The target is a DUF4890 domain-containing protein from Bacteroidota.

Target sequence: MKKLIFPLLLVFFAIGQAQTDKNSDLANNKSERHHLRLQDAKRTPAERANLQTKRMALHLDLTESQQKSVNALLLKQNEQRDLSFSAVKKDKEAGKQPTDAERYQQQVNRLDSQIAFQNEMKSILNEKQYAQWKTQREKSGKRLMMRKHHKGQHD

Starting minibinder sequence: DDMMMDMDWEEILDYLEEQLIDLMWSSKSGDDVDKMIDDLYNEFNNILDKMEDADEEGIEEVEELMEKLEELMDSQ

Predicted complex (target, then binder):
């Protein structure tokens, strides 16, 4: 796998710049006020895990036993991400930037958590469910990363 | 072109979270960082609309990223 993600972000910024110049009068309207889509509906780690579990149950036909195991696993993952982000935010407020060694260790820790998460999910799901789960996530990932054909189309 | 789309879902989420952290620590403070955050937020908002319409797996993870973006926007 190659590290080619940076070009996609540059394309987004270039499109945004052109859009911003044309939309500067429109940017004074209500877009920023209503853009806080989730502020009144922020989810706790447990609420997020419950929704994730129910969506997976519908998509993969999970048994009740599988739903309990998936929910516990997702809750653990969501709590860990919340703690990690809160720690970064607290360090920023204190003016404490991580060293290169600390950033490396943070990446190692995140990858280790992802590997453990995938292995635990693989042990909960049967082979067909696991393959479907990976395929469905790959489809969503392509949506997140596939920006080449959307330059200015919403204009 | 599709080689850039071979990333695993977890790799994509990790990359996007790293981008959020980099924005949080950007040495370019002020209007440039605010604009980058706003542009990323609008993009995620559009993506989330499409994912919800299709009932796609991953909606809750994108919502979590948007919550983190909203925290950055509120703390600016």
């Amino acid at each position: 796998m190659k590290k080619l993600i940076f070009p996609l972000l540059l394309v987004f910024f270039a499109i945004g710049q052109a859009q911003t110049d044309k939309n500067s009068d429109l940017a004074n309207n209500k877009s920023e006020r209503h853009h806080l889509r989730l502020q009144d509906a922020k989810r706790t780690p447990a609420e997020r895990a419950n929704l994730q579990t129910k969506r997976m149950a519908l998509h993969l036909d999970l048994t009740e036993s599988q739903q309990k195991s998936v929910n516990a696993l997702l809750l653990k993952q969501n709590e860990q991400r919340d703690l990690s982000f809160s720690a970064v935010k607290k360090d920023k407020e204190a003016g404490k930037q991580p060293t290169d060694a600390e950033r490396y260790q943070q990446q190692v820790n995140r990858l280790d958590s992802q590997i453990a998460f995938q292995n635990e999910m693989k042990s909960i799901l049967n082979e067909k469910q696991y393959a479907q789960w990976k395929t469905q996530r790959e489809k969503s990932g392509k949506r997140l990363m596939m920006r080449k054909h959307h330059k200015g189309q919403h204009d | 072109d599709d080689m850039m789309m071979d990333m695993d879902w977890e790799e994509i989420l990790d990359y996007l979270e790293e981008q959020l952290i980099d924005l949080m620590w950007s040495s370019k403070s002020g209007d440039d960082v605010d604009k980058m955050i706003d542009d990323l937020y609008n993009e995620f908002n559009n993506i989330l609309d499409k994912m919800e319409d299709a009932d796609e797996e991953g909606i809750e993870e994108v919502e979590e990223l948007m919550e983190k973006l909203e925290e950055l926007m509120d703390s600016q």

All structures and binding outcomes described here are computed predictions, and none comes from an experiment.

The first mutant combines Glu64Trp and Lys68Phe in the binder's third helix and comes out far behind the starting design, its parent, in the prediction. Trp64 lies against target Arg48, Asn78, Arg81 and Asp82 but cannot keep the glutamate's salt bridge to Arg81. Phe68 retains the lysine's contact with target Phe85. Aromatic bulk may be a poor trade for charge here, though neither substitution is isolated.

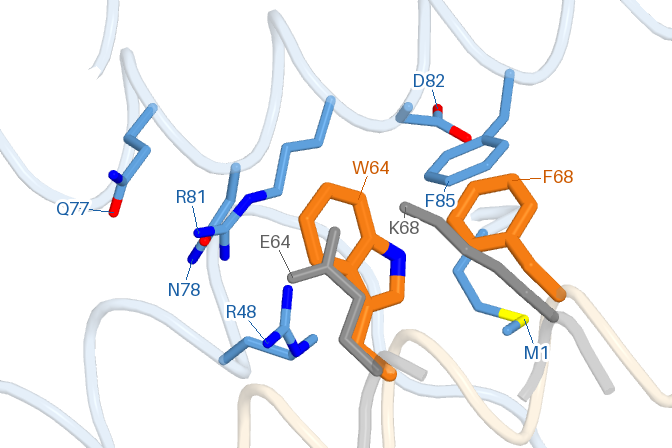
Glu64Trp and Lys68Phe with target Arg48, Arg81, Asp82 and Phe85; old side chains are gray, new ones orange and target residues blue. Each close-up shows one of several predicted models, with close polar atoms joined by dashes; the text follows the consensus of the predictions, so the two can differ.

Glu71Gln, farther along that helix, leaves the prediction essentially unchanged and is not kept. The salt bridge to target Lys89 becomes a hydrogen bond, and the glutamine also rests on target Phe85. A neutral polar group appears to be an adequate partner for this lysine.

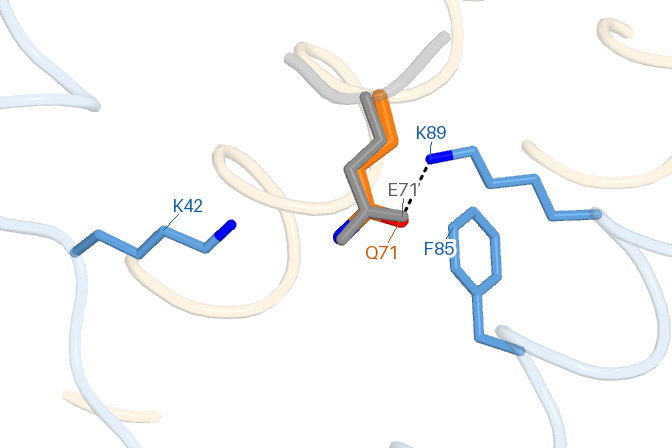
Glu71Gln with target Lys42, Phe85 and Lys89.

With Ile21Glu in the first helix and Glu57Tyr in the loop before the third, the modelled interface deteriorates. Glu21 stays against target Val88 and adds a salt bridge to Arg110. Tyr57 gains contact with target Met56, Trp133 and Arg137 but gives up a hydrogen bond to His59. Binder Glu18 also loses its bridge to target Arg103, so the new contacts may not repay those displaced.

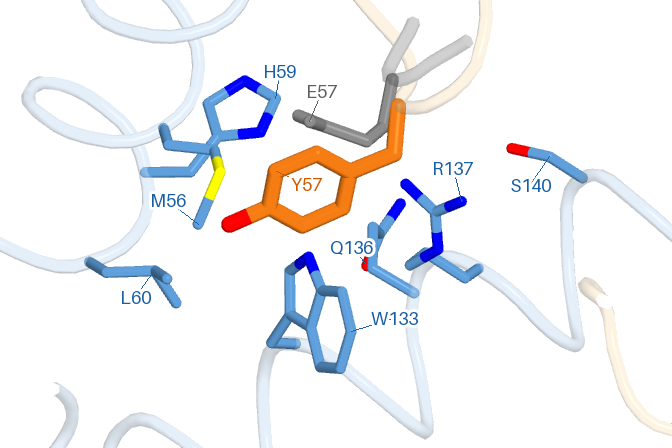
Glu57Tyr with target Met56, His59, Trp133, Gln136 and Arg137.

Pairing Trp9Val in the first helix with Lys68Glu gives a large predicted loss. In the parent, Trp9 covers target Arg137, Ser140, Gly141 and Leu144, while Lys68 lies on target Phe85. The mutant cannot be placed reliably on the target, so its contacts cannot show which substitution is responsible.

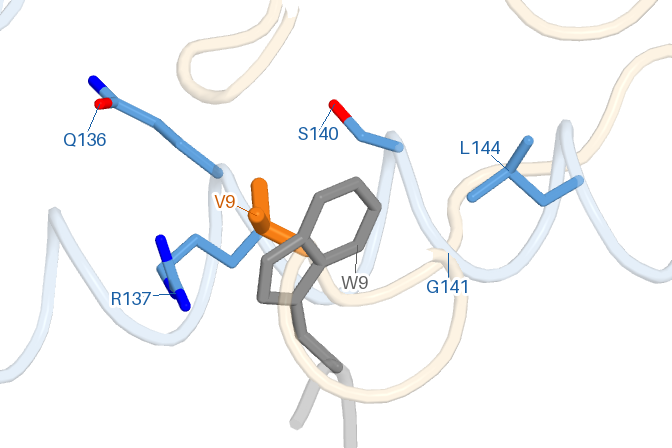
Trp9Val laid onto the parent's pose, with target Arg137, Ser140, Gly141 and Leu144.

The Glu71Lys mutant falls far behind in the prediction. The salt bridge to target Lys89 disappears, and the new lysine only grazes that residue and Phe85. Since glutamine is tolerated here, repulsion between positive charges is a likelier cause than the missing bridge alone.

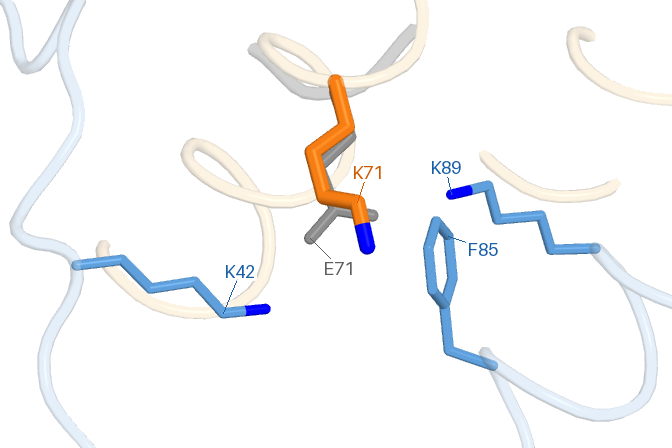
Glu71Lys with target Lys42, Phe85 and Lys89.

Lys68Val produces a predicted loss. Valine still meets target Phe85, but the binder shifts and its Trp9 loses touch with target Ser140 and Gly141. The local contacts do not explain the result, although a short, branched side chain generally suits a helix less well than lysine.

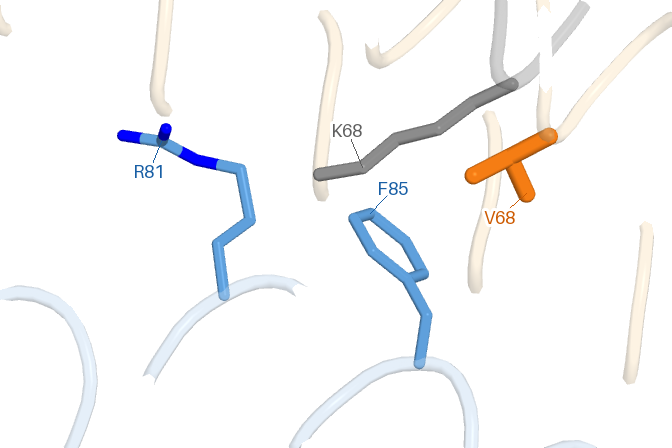
Lys68Val with target Arg81 and Phe85.

The modelled interface deteriorates sharply with Glu64Arg. The parent's glutamate sits against target Arg48 and pairs with Arg81, whereas the mutant has no dependable bound arrangement. Arginine would bring positive charge to an already positive patch. Together with the tryptophan mutant, this suggests that position 64 needs its acid.

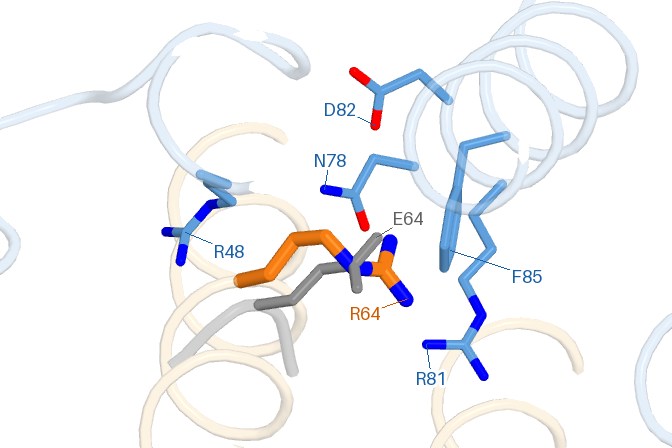
Glu64Arg with target Arg48, Asn78, Arg81 and Asp82.

Met51Asp in the second helix and Ile59Thr in the third together come out behind in the prediction. Met51 only brushes target Ser140 and Arg143, and Ile59 leans on target Arg55; neither replacement holds a lasting contact. Lost hydrophobic packing may contribute, but the two effects cannot be separated.

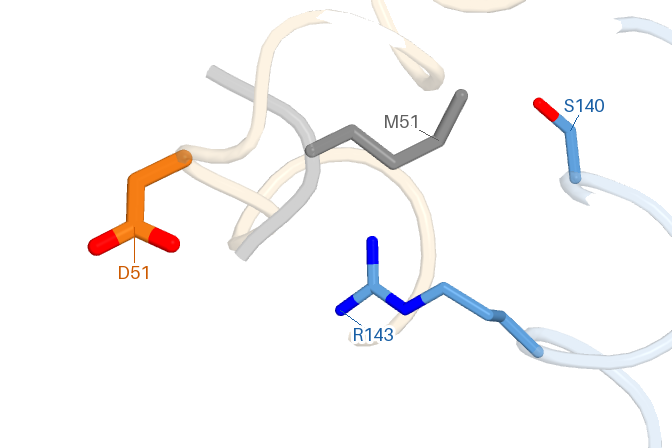
Met51Asp with target Ser140 and Arg143.

Ile47Val, in the second helix, finishes level with the parent in the prediction and is not retained. Isoleucine contacts target Arg143, Leu144 and Arg147, while the shorter valine scarcely reaches Leu144. That packing may be dispensable, or offset by a new salt bridge from binder Glu17 to target Arg81.

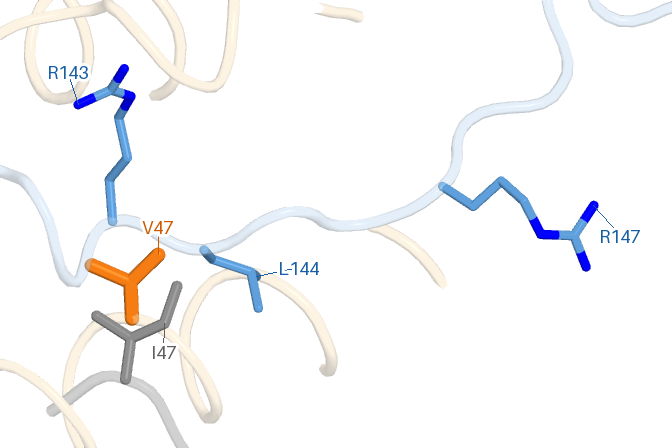
Ile47Val with target Arg143, Leu144 and Arg147.

Glu10Pro in the first helix and Tyr41Arg in the second bring no clear predicted change, so the parent stands. Proline touches target Arg137 but lacks the glutamate's salt bridge to it and its contacts with target Gln114 and Gln118. Arg41 lies against target His34, giving up the tyrosine's hydrogen bond to the His35 backbone. Contacts gained as the binder shifts, including Glu17 with target Arg81, may compensate.

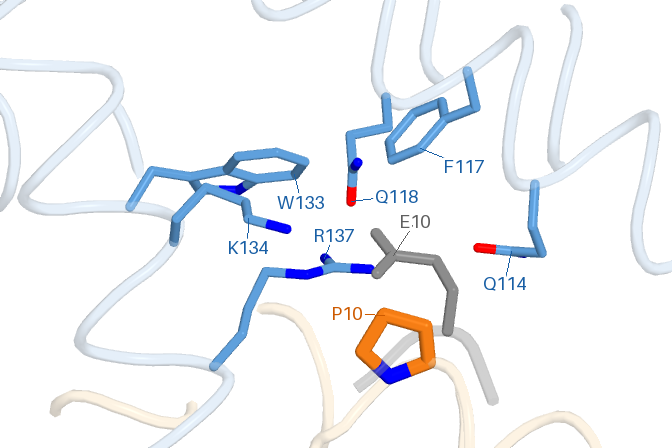
Glu10Pro with target Gln114, Gln118 and Arg137.

For Tyr41Phe, the result is a predicted loss. Without its hydroxyl, the ring cannot hydrogen-bond to the backbone of target His35 and settles against His34. Arginine loses the same bond without a net penalty in the preceding double mutant, so polarity may matter more than this particular bond.

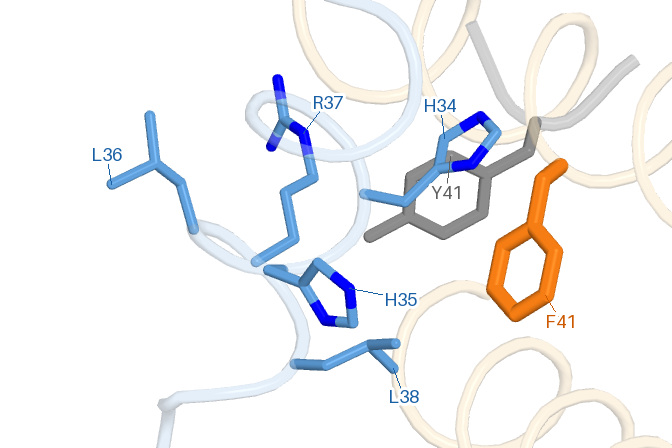
Tyr41Phe with target His34, His35, Leu36 and Arg37.

Glu60Asp, in the third helix, causes a large predicted loss. Aspartate preserves the salt bridge to target Arg55 and the backbone hydrogen bond with Arg48, but loses the glutamate's packing against target Arg48, Leu51 and Gln52. With charge unchanged, the reach of one extra methylene seems to be important.

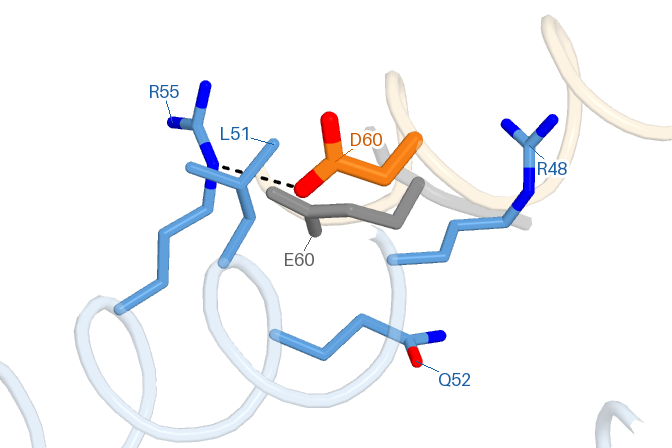
Glu60Asp with target Arg48, Leu51, Gln52 and Arg55.

Trp9Val alone comes out ahead in the prediction and becomes the parent. Valine gives up target Ser140, Gly141 and Leu144 but stays against Arg137, now with a hydrogen bond between the backbones. In the shifted complex, binder Glu10 lies along target Arg137, and binder Glu17 engages target Arg81 and Phe85. The smaller residue may let the first helix seat better, although similar contacts arise in mutants that bring no gain. The result also implicates Lys68Glu, alone or in combination, in the earlier loss.

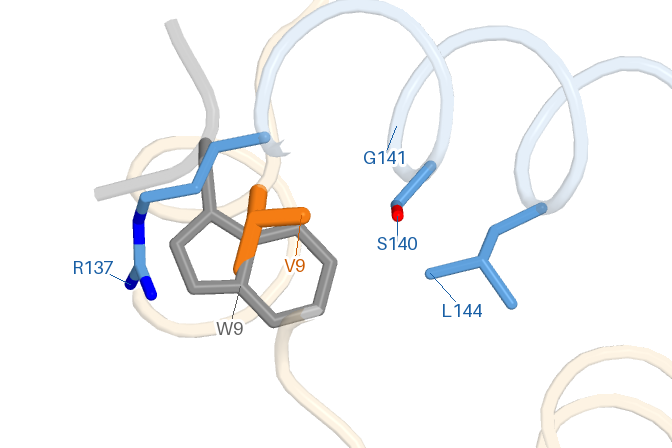
Trp9Val with target Arg137, Ser140, Gly141 and Leu144.

On this parent, Glu61Ser and Glu63Leu in the third helix make the modelled interface deteriorate markedly. Glu61 hydrogen-bonds to target Gln52 and forms a salt bridge with Arg137, whereas serine hardly reaches Gln52. Position 63 trades contact with target Leu38 for Arg37. The lost polar interactions of Glu61 are a plausible cause, though the leucine may share responsibility.

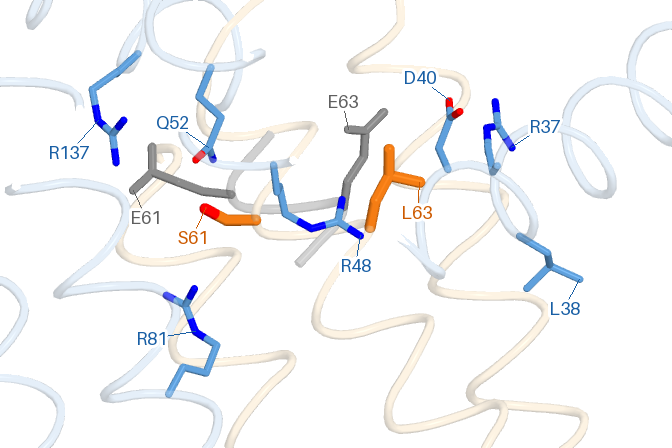
Glu61Ser and Glu63Leu with target Arg37, Leu38, Gln52 and Arg137.

Trp25Tyr in the first helix and Lys50Val in the second yield a predicted gain, and both are carried forward. Tyrosine keeps the tryptophan's contacts with target Val88, Asp91, Pro98 and Arg103, though not Lys92. It adds hydrogen bonds to target Asp91 and Gln106 and a backbone hydrogen bond with Gln97. Lys50 only skims target Arg147, and Val50 has no stable target partner. The contacts point to tyrosine's combination of ring and hydroxyl, but neither substitution is tested alone.

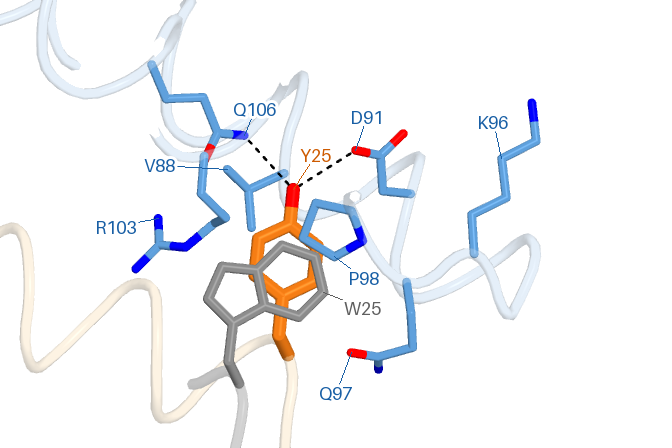
Trp25Tyr with target Val88, Asp91, Gln97, Pro98, Arg103 and Gln106.

Adding Ser27Val in the first helix and Glu56Pro in the loop before the third puts the mutant far behind in the prediction. Position 27 has little target contact in either form. Pro56 loses the backbone hydrogen bond with target Arg55, and neighboring binder Asp55 loses its links to target Arg55 and His59. Proline's restricted backbone may distort the loop, although an effect of the valine cannot be excluded.

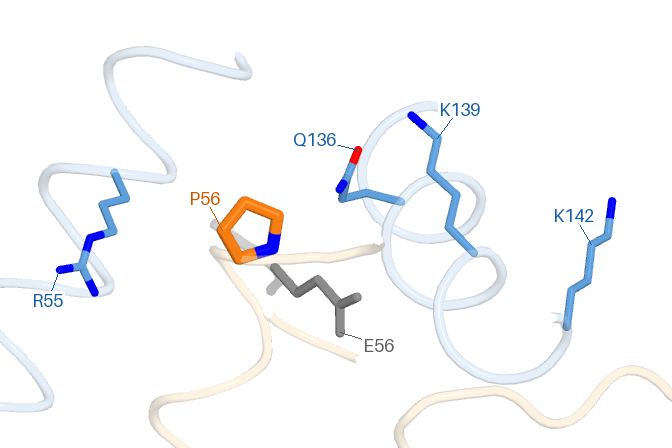
Glu56Pro with target Arg55, Gln136, Lys139 and Lys142.

Asn45Asp, in the second helix, makes no appreciable difference to the prediction and is set aside. Asparagine hydrogen-bonds to target Arg37, whereas aspartate makes only glancing contact despite its complementary charge. General attraction to this basic region may make up for the lost bond.

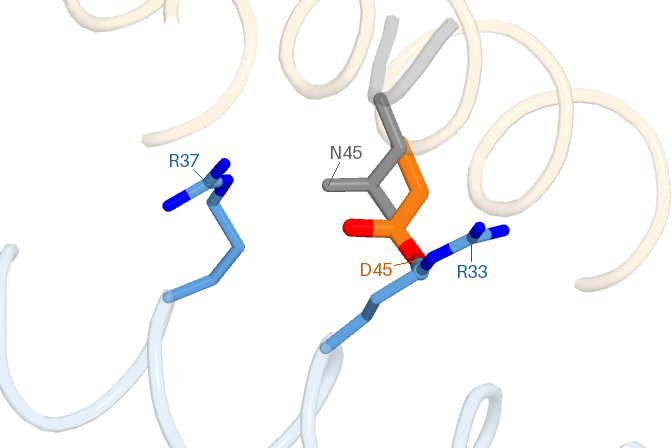
Asn45Asp with target Arg33 and Arg37.

With Tyr41Gln and Asn46Asp, also in the second helix, the modelled interface neither improves nor deteriorates, and the parent is kept. Tyr41 hydrogen-bonds to the backbone of target His35 and Arg37 and rests on Leu36, while glutamine just brushes target Leu38. Position 46 goes from no persistent contact to a faint one with target Met145. New contacts elsewhere may balance the losses, and the result fits a tolerance for polar residues at position 41.

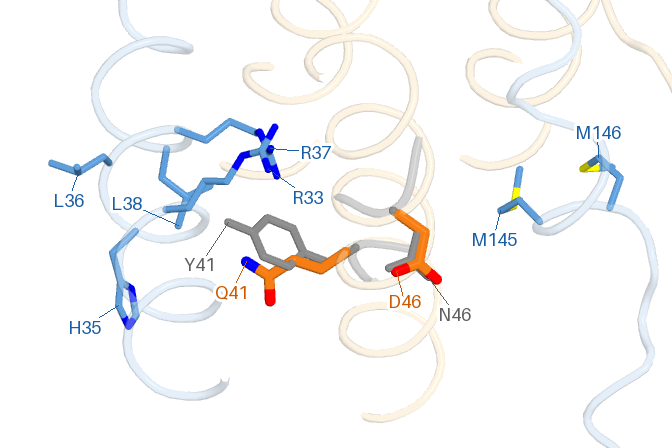
Tyr41Gln and Asn46Asp with target His35, Leu36, Arg37, Leu38 and Met145.

The best design overall carries Trp9Val, Trp25Tyr and Lys50Val. It comes out ahead of the starting design in the prediction, and its interface is modelled with confidence.

Final sequence: DDMMMDMDVEEILDYLEEQLIDLMYSSKSGDDVDKMIDDLYNEFNNILDVMEDADEEGIEEVEELMEKLEELMDSQ

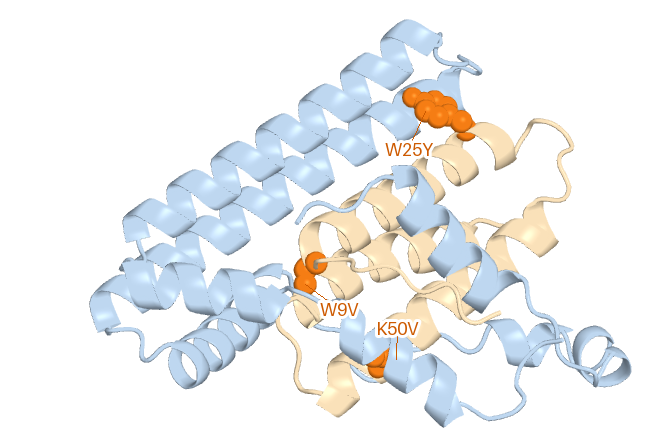
The whole final complex, with the target pale blue, the binder pale orange and the side chains that differ from the start as orange spheres.

Against this target, the predictions favor an acidic helical binder that meets its many arginines. In the third helix, Glu60, Glu61 and Glu64 pair with target Arg55, Arg137 and Arg81, respectively, and position 60 appears to need the full length of glutamate. In the first helix, Glu10, Asp14, Glu17, Glu18 and Asp22 add further salt bridges, while nonpolar Leu20, Ile21 and Met24 cover the patch around target Phe85 and Val88, although most of these are not varied individually. The predictions also favor valine over tryptophan at binder position 9 and, alongside Val50, a hydrogen-bonding tyrosine at 25. A polar group seems to suit position 41, and lysine fares best among the residues tried at 68, where it ends up pairing with target Asp82 and lying on Phe85.

The clearest things to avoid in the binder are positive charge at 64 or 71, a shortened acid at 60, phenylalanine at 41 and valine at 68. Double mutants also caution, less directly, against aromatics at 64 and 68, an acid at 68, removal of the acid at 61 and proline at 56. Added contact alone is no guarantee of a predicted gain, particularly where it costs an existing salt bridge or hydrogen bond.